Mutations at the interface of a minibinder designed against RelE

The target is the addiction module toxin RelE from an unclassified member of the Acidobacteriota, modelled with this sequence: MIIITEERLIEYTKQHPDAASSLLRWGALVRAAKWRNVADTRRTFSHADPVGQCTIFNIKGNDYRLITGIDYGLQTVSLKHFLTHSEYNRGGWKKNC

The starting design is an 83-residue helical minibinder: QSLKERYEKIFRKAFNRVVKKIRKKLGPEGLKKVSTRELVKSVVKVAKKELKKVHEEEGEKMPDDDANDLLVRVVKSAARKVQ

Computed backbone of the complex, before any changes:
Amino acid sequence: MIIITEERLIEYTKQHPDAASSLLRWGALVRAAKWRNVADTRRTFSHADPVGQCTIFNIKGNDYRLITGIDYGLQTVSLKHFLTHSEYNRGGWKKNC
Amino acid sequence: QSLKERYEKIFRKAFNRVVKKIRKKLGPEGLKKVSTRELVKSVVKVAKKELKKVHEEEGEKMPDDDANDLLVRVVKSAARKVQ
């Protein structure tokens, strides 16, 4: 997959240093993957959660949620939000999905 | 005239530049010799470079999430027309 927002991945590692290794590992697996659909995504990340036009990943166990947009036809992934579990539960991210 | 139309023109220009470069290097059927992944990577790189120039100018800017979603839609539409 092609991460079209690599600059955001770096920014998120700086904002949350405790999640940096988990984020970088996520990025490496995504770049190596060739997902055709959500079933393929779930083979890489079993807890990946499609919500509207977004796909949500768990980062550093339950501590963080990474909100993404995936185009399977173009093989693109965009990073939209990187949220704590409490920020995620407030639901403000759904308007971009 | 609209902000969306301005960004669409930038992204289509980026796409067309990449296609022109591929055809110059690989001939009229060059797009058949390049993977969708390589095409998309090249277009995203050119498009982000063009956006940097535009964002150095004063004026209204599209939020990054909207610009990224629009880029994907424009590339998807443009790729369908050339295949």

The site on the target combines the hydrophobic strand residues Ile2 and Ile4 with Leu74 in a loop. Its charged groups include Glu7, Arg8 and Glu11 on a helix, and Asp71 and Lys80 on strands. The binder faces this surface with its third and fourth helices. All structures and effects on binding described here are computed predictions, and none is a measurement.

The first mutant, Lys41Leu, replaces a lysine on binder helix 3 that rests against target Ile2. Predicted binding is greatly reduced, and the binder can no longer be placed reliably on the target. Although leucine seems a natural partner for isoleucine, it does not substitute for lysine here, and no dependable contacts are available to explain why.

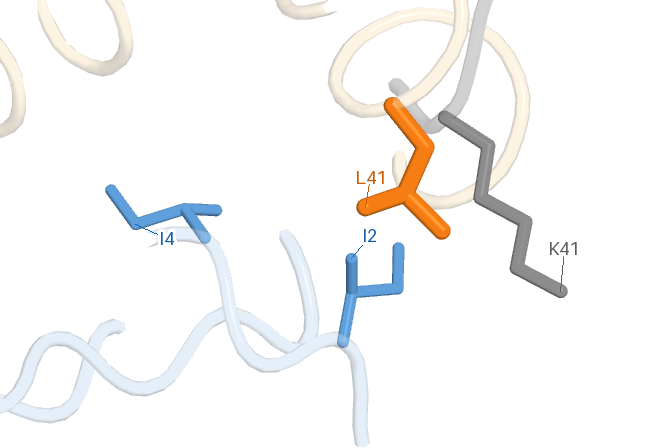
Lys41Leu overlaid on the earlier pose, with the old side chain in gray, the new one in orange, and target Ile2 and Ile4 in blue. The close-ups each come from a single predicted structure, whose polar contacts are dashed; the text counts only contacts that most of the models share.

Asn68Glu and Lys76Leu are made together on helix 4, where Asn68 touches target Ile4, and Lys76 lies against target Leu74 and forms a salt bridge with Asp71. The pair is predicted to be severely damaging, leaving the binding mode uncertain. Removal of the salt bridge or introduction of a charge beside a hydrophobic residue could be responsible.

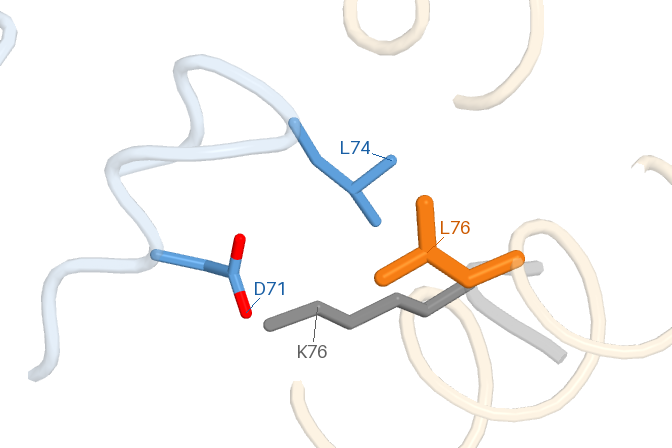
Lys76Leu superimposed on the earlier pose, beside target Asp71 and Leu74.

Another mutant combines Asn68Glu, next to target Ile4, with Arg80Tyr, at a helix 4 position that has no persistent target contact in the starting design. It is far inferior by the score, and no well-defined complex emerges. Suspicion falls on the glutamate shared with the previous mutant, though its effect is not isolated.

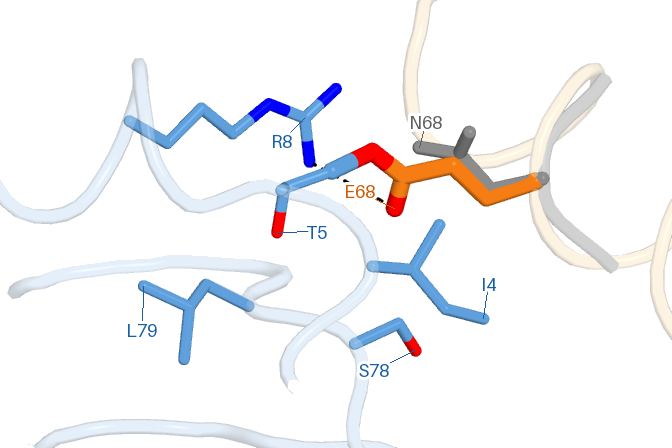
Asn68Glu with target Ile4, Thr5, Arg8, Ser78 and Leu79.

Pairing Lys41Leu with Asn68Glu changes the binder residues that touch target Ile2 and Ile4, respectively. Predicted binding is sharply reduced, and the binder's placement is unresolved. Because Lys41Leu does this alone, the result says little more about the glutamate.

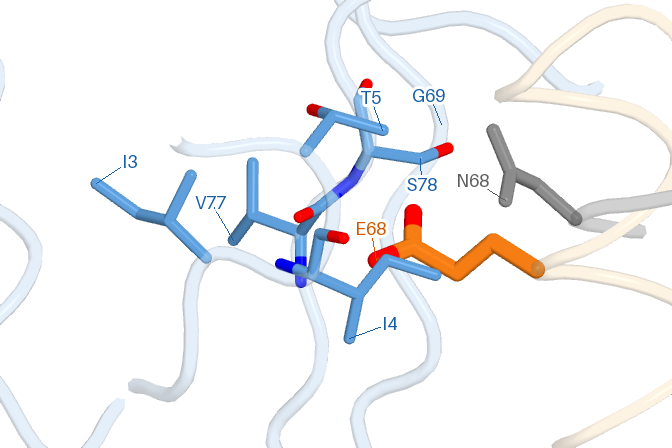
Asn68Glu overlaid on the earlier pose, near target residues including Ile4, Thr5 and Ser78.

Asp65Asn neutralizes a helix 4 aspartate that forms a salt bridge with target Arg8. The mutation is predicted to be advantageous, and this mutant becomes the current lead. Asn65 retains Arg8 through a hydrogen bond, lies against target Lys80 and hydrogen bonds to its backbone, while binder Val40 loses contact with target Leu74. An amide can both donate and accept hydrogen bonds, which may suit this spot better than a carboxylate that is costly to remove from water.

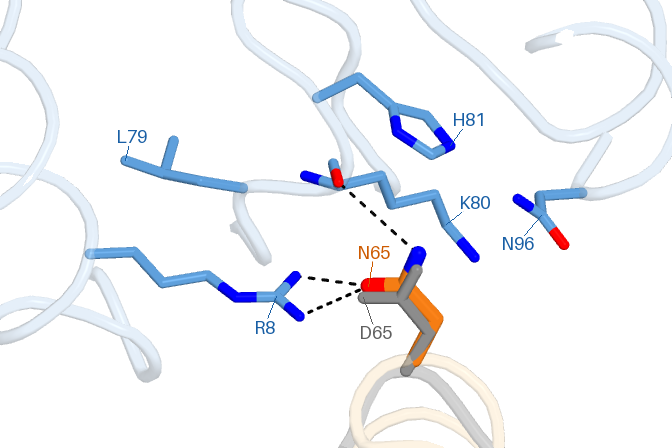
Asp65Asn among target residues including Arg8, Leu79, Lys80 and His81.

On this background, Tyr7Arg changes a helix 1 residue with no regular target contact, and Val44Ile enlarges a helix 3 residue that meets target Ile4. Predicted binding is improved, so both join Asn65 in the current lead. Arg7 makes no lasting contact either, and Ile44 stays on Ile4. Binder Thr36 and Val40 gain contact with target Leu74, as does binder Asn68 with target Arg8, while binder Arg37, Lys48 and Asn65 lose hydrogen bonds to the target backbone. Fuller hydrophobic packing by isoleucine is a plausible cause, but an indirect contribution from Arg7 cannot be excluded.

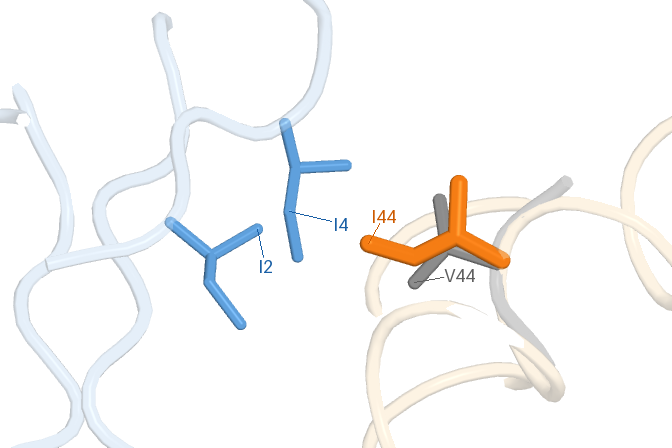
Val44Ile beside target Ile2 and Ile4.

Val72Gln and Arg80His both alter helix 4. In the current lead, Val72 sits against target Ile4 and Ser78, and Arg80 now pairs with target Asp71 and touches Leu74. By the score, this mutant is far inferior. Gln72 keeps only Ser78 and His80 only Leu74. Elsewhere, binder Asp64 loses its salt bridge to target Arg8 and Lys76 its packing against Asp71, although binder Leu71 gains contact with Ile4. Putting a polar group by the hydrophobic strand and losing arginine's charge and reach may both contribute.

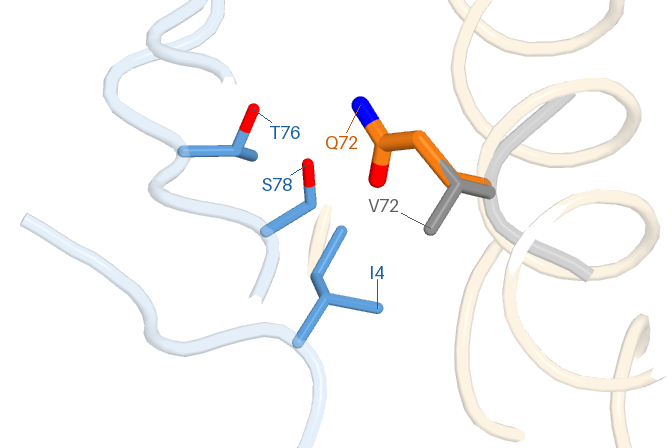
Val72Gln with target Ile4, Thr76 and Ser78.

Asp64Gln removes a helix 4 charge that pairs with target Arg8 but also lies close to the like charge of Glu11. Predicted binding is essentially unchanged, and the current lead is retained. Gln64 only grazes Arg8, so the lost attraction may be offset by relief of the repulsion.

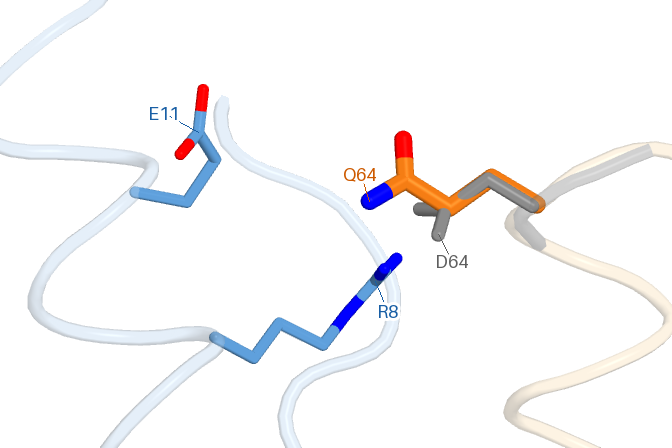
Asp64Gln near target Arg8 and Glu11.

Ala79Leu enlarges a small helix 4 residue in contact with target Leu74. The change is predicted to be damaging. Leu79 still meets Leu74, and binder Val75 gains packing against target Ile4, but binder Thr36 and Val40 both lose Leu74. The added bulk probably holds this target loop away from helix 3.

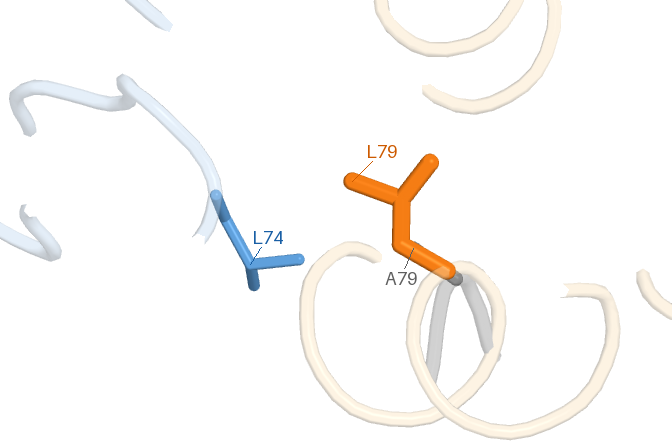
Ala79Leu next to target Leu74.

Lys41Leu is next combined with Leu71Phe on helix 4. In the current lead, Lys41 makes only glancing contact with target Ile2, as does Leu71 with target Ile4 and Thr5. The pair is predicted to be tolerated, without a gain, and is not carried forward. Both new side chains pack more fully against those partners, and binder Val75 closes on Ile4. The contrast with Lys41Leu alone could reflect either the altered background or compensation by phenylalanine.

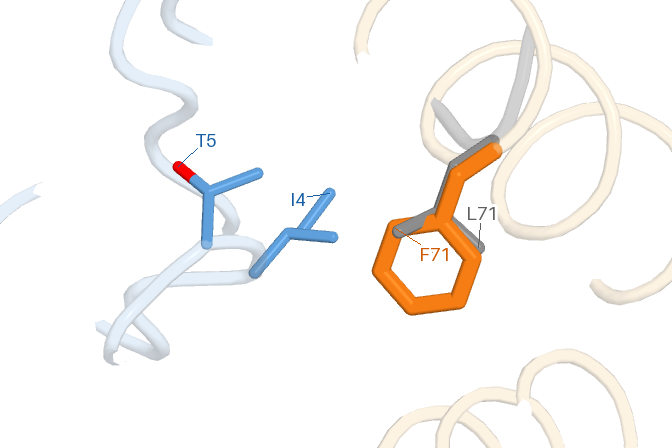
Leu71Phe with target Ile4 and Thr5.

Arg37His changes a helix 3 residue lying on target Ile2, while the accompanying Asn68Val replaces a residue that touches target Arg8 and hydrogen bonds to the backbone of Leu79. Predicted binding is reduced. His37 keeps Ile2 and Val68 keeps Arg8, but the backbone bond disappears, and extra packing of binder Leu71 and Val75 against target Ile4 does not compensate. The cost may come from losing the amide at position 68, the long cationic side chain at position 37, or both.

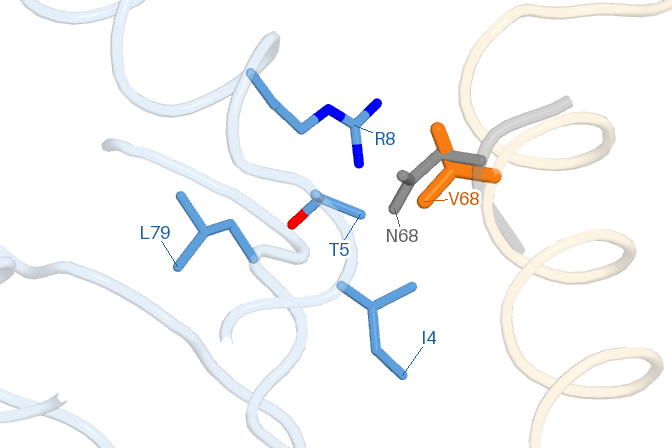
Asn68Val among target Ile4, Thr5, Arg8 and Leu79.

Thr36Ile and Asp64Glu alter, respectively, a helix 3 contact with target Leu74 and a salt bridge with target Arg8. The mutant is about level with the current lead by the score and does not replace it. Ile36 stays on Leu74, whereas Glu64 scarcely contacts Arg8. Binder Val40 shifts from target Leu74 to Thr76, and Ile44 loses target Ile4, suggesting that packing is redistributed with no net benefit.

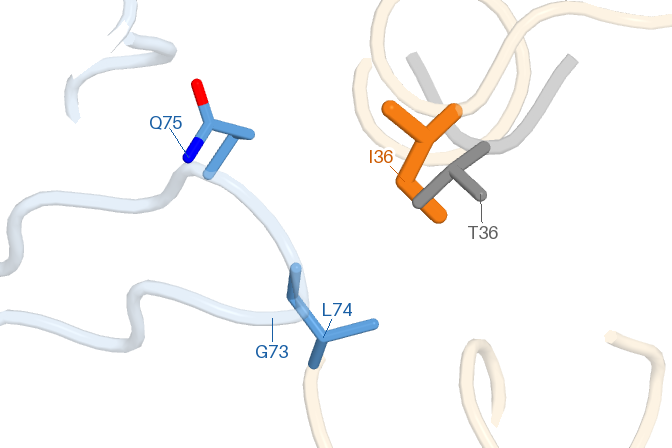
Thr36Ile beside target Gly73, Leu74 and Gln75.

Asn68Gln lengthens the binder amide that contacts target Arg8 and the Leu79 backbone. It leaves predicted binding about unchanged and is not kept. Gln68 lies against target Thr5 and Arg8 without the backbone bond, so that bond appears dispensable. Binder Lys48 and Asp64 lose their salt bridges, perhaps balanced by new contacts from Val40, Lys41 and the Asn65 backbone to target Thr76, Ile2 and Arg8, respectively.

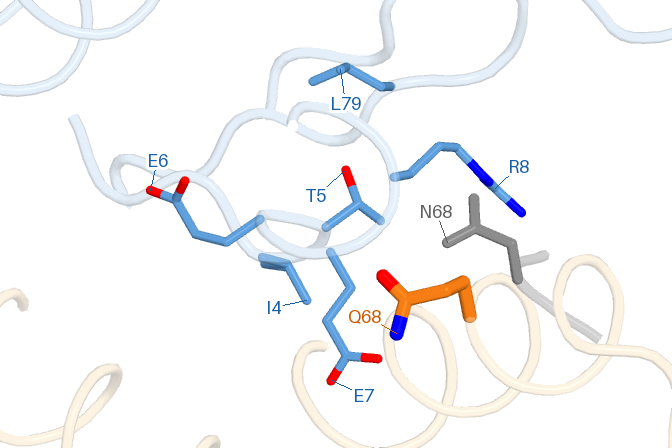
Asn68Gln with nearby target residues, including Thr5, Arg8 and Leu79.

Leu71Arg places a charge at the binder position that lightly brushes target Ile4 and Thr5. This is predicted to be highly damaging, with no trustworthy arrangement of the complex. Since phenylalanine is accommodated here alongside Lys41Leu, size is a less likely cause than charge, which may be unfavorable near target Ile4 and Arg8 or disturb the binder's own packing.

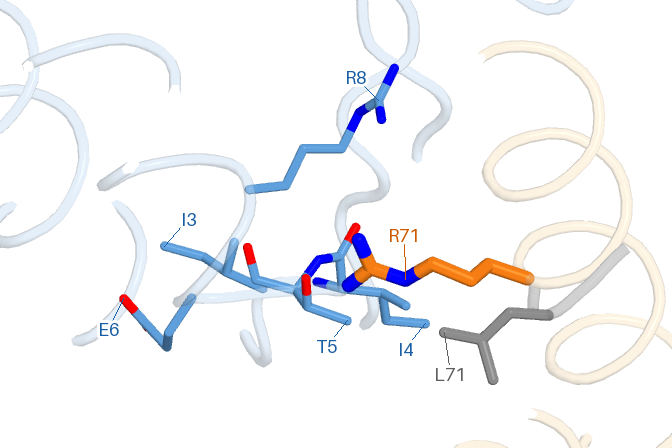
Leu71Arg superimposed on the earlier pose, near target residues including Ile4, Thr5 and Arg8.

Asp64Ile removes a partner of target Arg8, and Lys76Glu, in the same mutant, reverses the charge of the lysine that contacts target Asp71 and Leu74. The result is inferior by the score. Ile64 has no consistent target contact, though binder Asp69 now pairs with Arg8, and Asn68 loses its bond to the target backbone. Glu76 touches target Ile4 and Leu74 and hydrogen bonds to target Thr76, but sits close to Asp71. Repulsion between these acids is the likelier cause, given that Asp64Gln is tolerated, although neither mutation is tested alone.

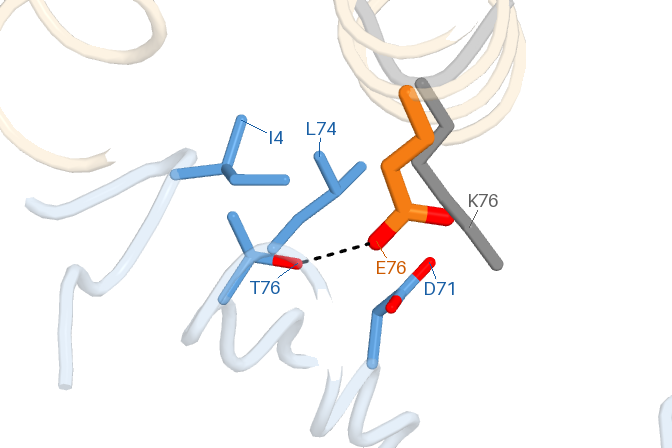
Lys76Glu with target Ile4, Asp71, Leu74 and Thr76.

Val75Leu extends a helix 4 side chain that only just reaches target Ile4. Relative to the current lead, predicted binding is reduced. Leu75 packs against Ile4, but binder Ile44 no longer does, which suggests that the larger residue displaces an existing contact from helix 3.

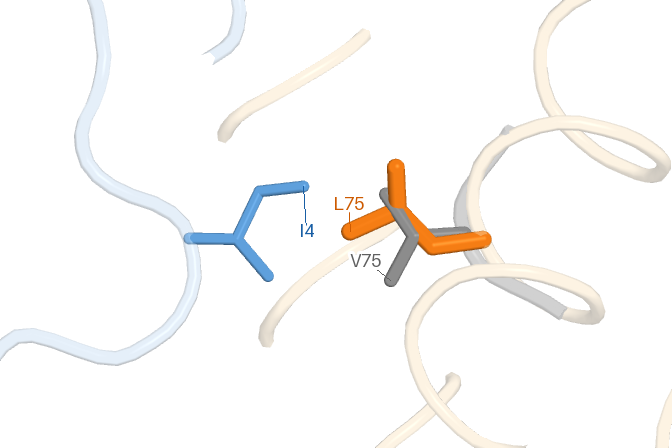
Val75Leu next to target Ile4.

Lys76Arg exchanges one positive side chain for another where the binder meets target Asp71 and Leu74. The mutation is predicted to be tolerated, and the current lead stands. Arg76 preserves the salt bridge and the Leu74 contact, while binder Leu71 settles against target Ile4. Either long cationic residue appears to serve.

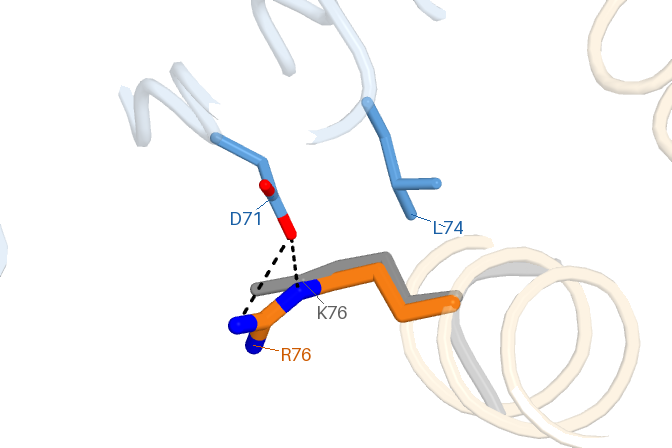
Lys76Arg beside target Asp71 and Leu74.

Lys76Arg, at the same contact with target Asp71 and Leu74, is also paired with Gln83Leu at the binder's C terminus, where glutamine skims Leu74. Predicted binding is effectively unchanged, and neither mutation is adopted. Arg76 again holds both partners, and Leu83 remains at the margin, probably too peripheral for its hydrophobicity to matter.

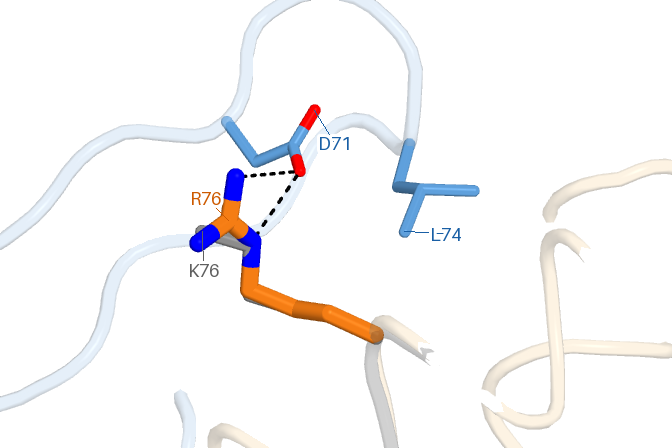
Lys76Arg in the double mutant, with target Asp71 and Leu74.

The best design overall carries Tyr7Arg, Val44Ile and Asp65Asn, has a confidently predicted interface, and is far superior to the starting design by the score: QSLKERREKIFRKAFNRVVKKIRKKLGPEGLKKVSTRELVKSVIKVAKKELKKVHEEEGEKMPDNDANDLLVRVVKSAARKVQ

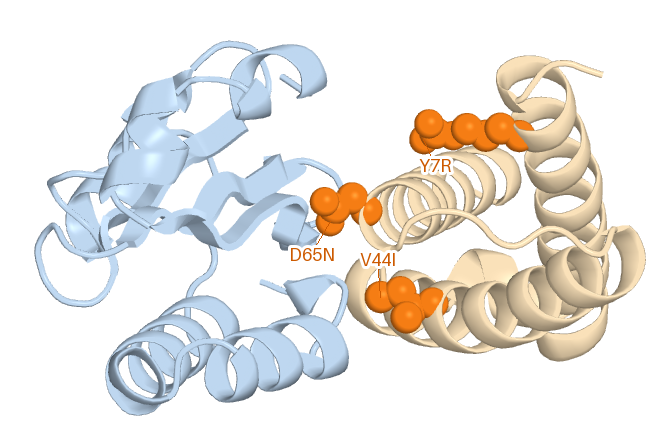
The whole final complex, with the target in pale blue, the binder in pale orange and the side chains that differ from the start as orange spheres.

The predictions favor a binder that covers target Ile2, Ile4 and Leu74 with closely fitted, mostly nonpolar side chains from both helices. Binder Arg37 and Val40 cover Ile2, Ile44 and Val72 cover Ile4, and Thr36, Val40 and Ala79 gather around Leu74. Long positive residues at binder positions 76 and 80 suit the combination of target Asp71 and Leu74, with either lysine or arginine serving at 76, and binder Lys48 pairs with target Glu7. Near target Arg8, neutral amides do well. Asparagine at position 65 is the only gain traced to a single mutation, asparagine or glutamine fits at 68, and the charge at 64 is optional.

The predictions disfavor leucine in place of the smaller residues at binder positions 75 and 79, where it costs helix 3 its contacts with Ile4 or Leu74, and arginine in place of the hydrophobic residue at 71. Leucine at 41 is tolerated only in the later background with Phe71. Glutamate or valine at 68, glutamine at 72, and loss of the positive residue at 37, 76 or 80 also look best avoided, although the evidence for these comes only from combined mutations.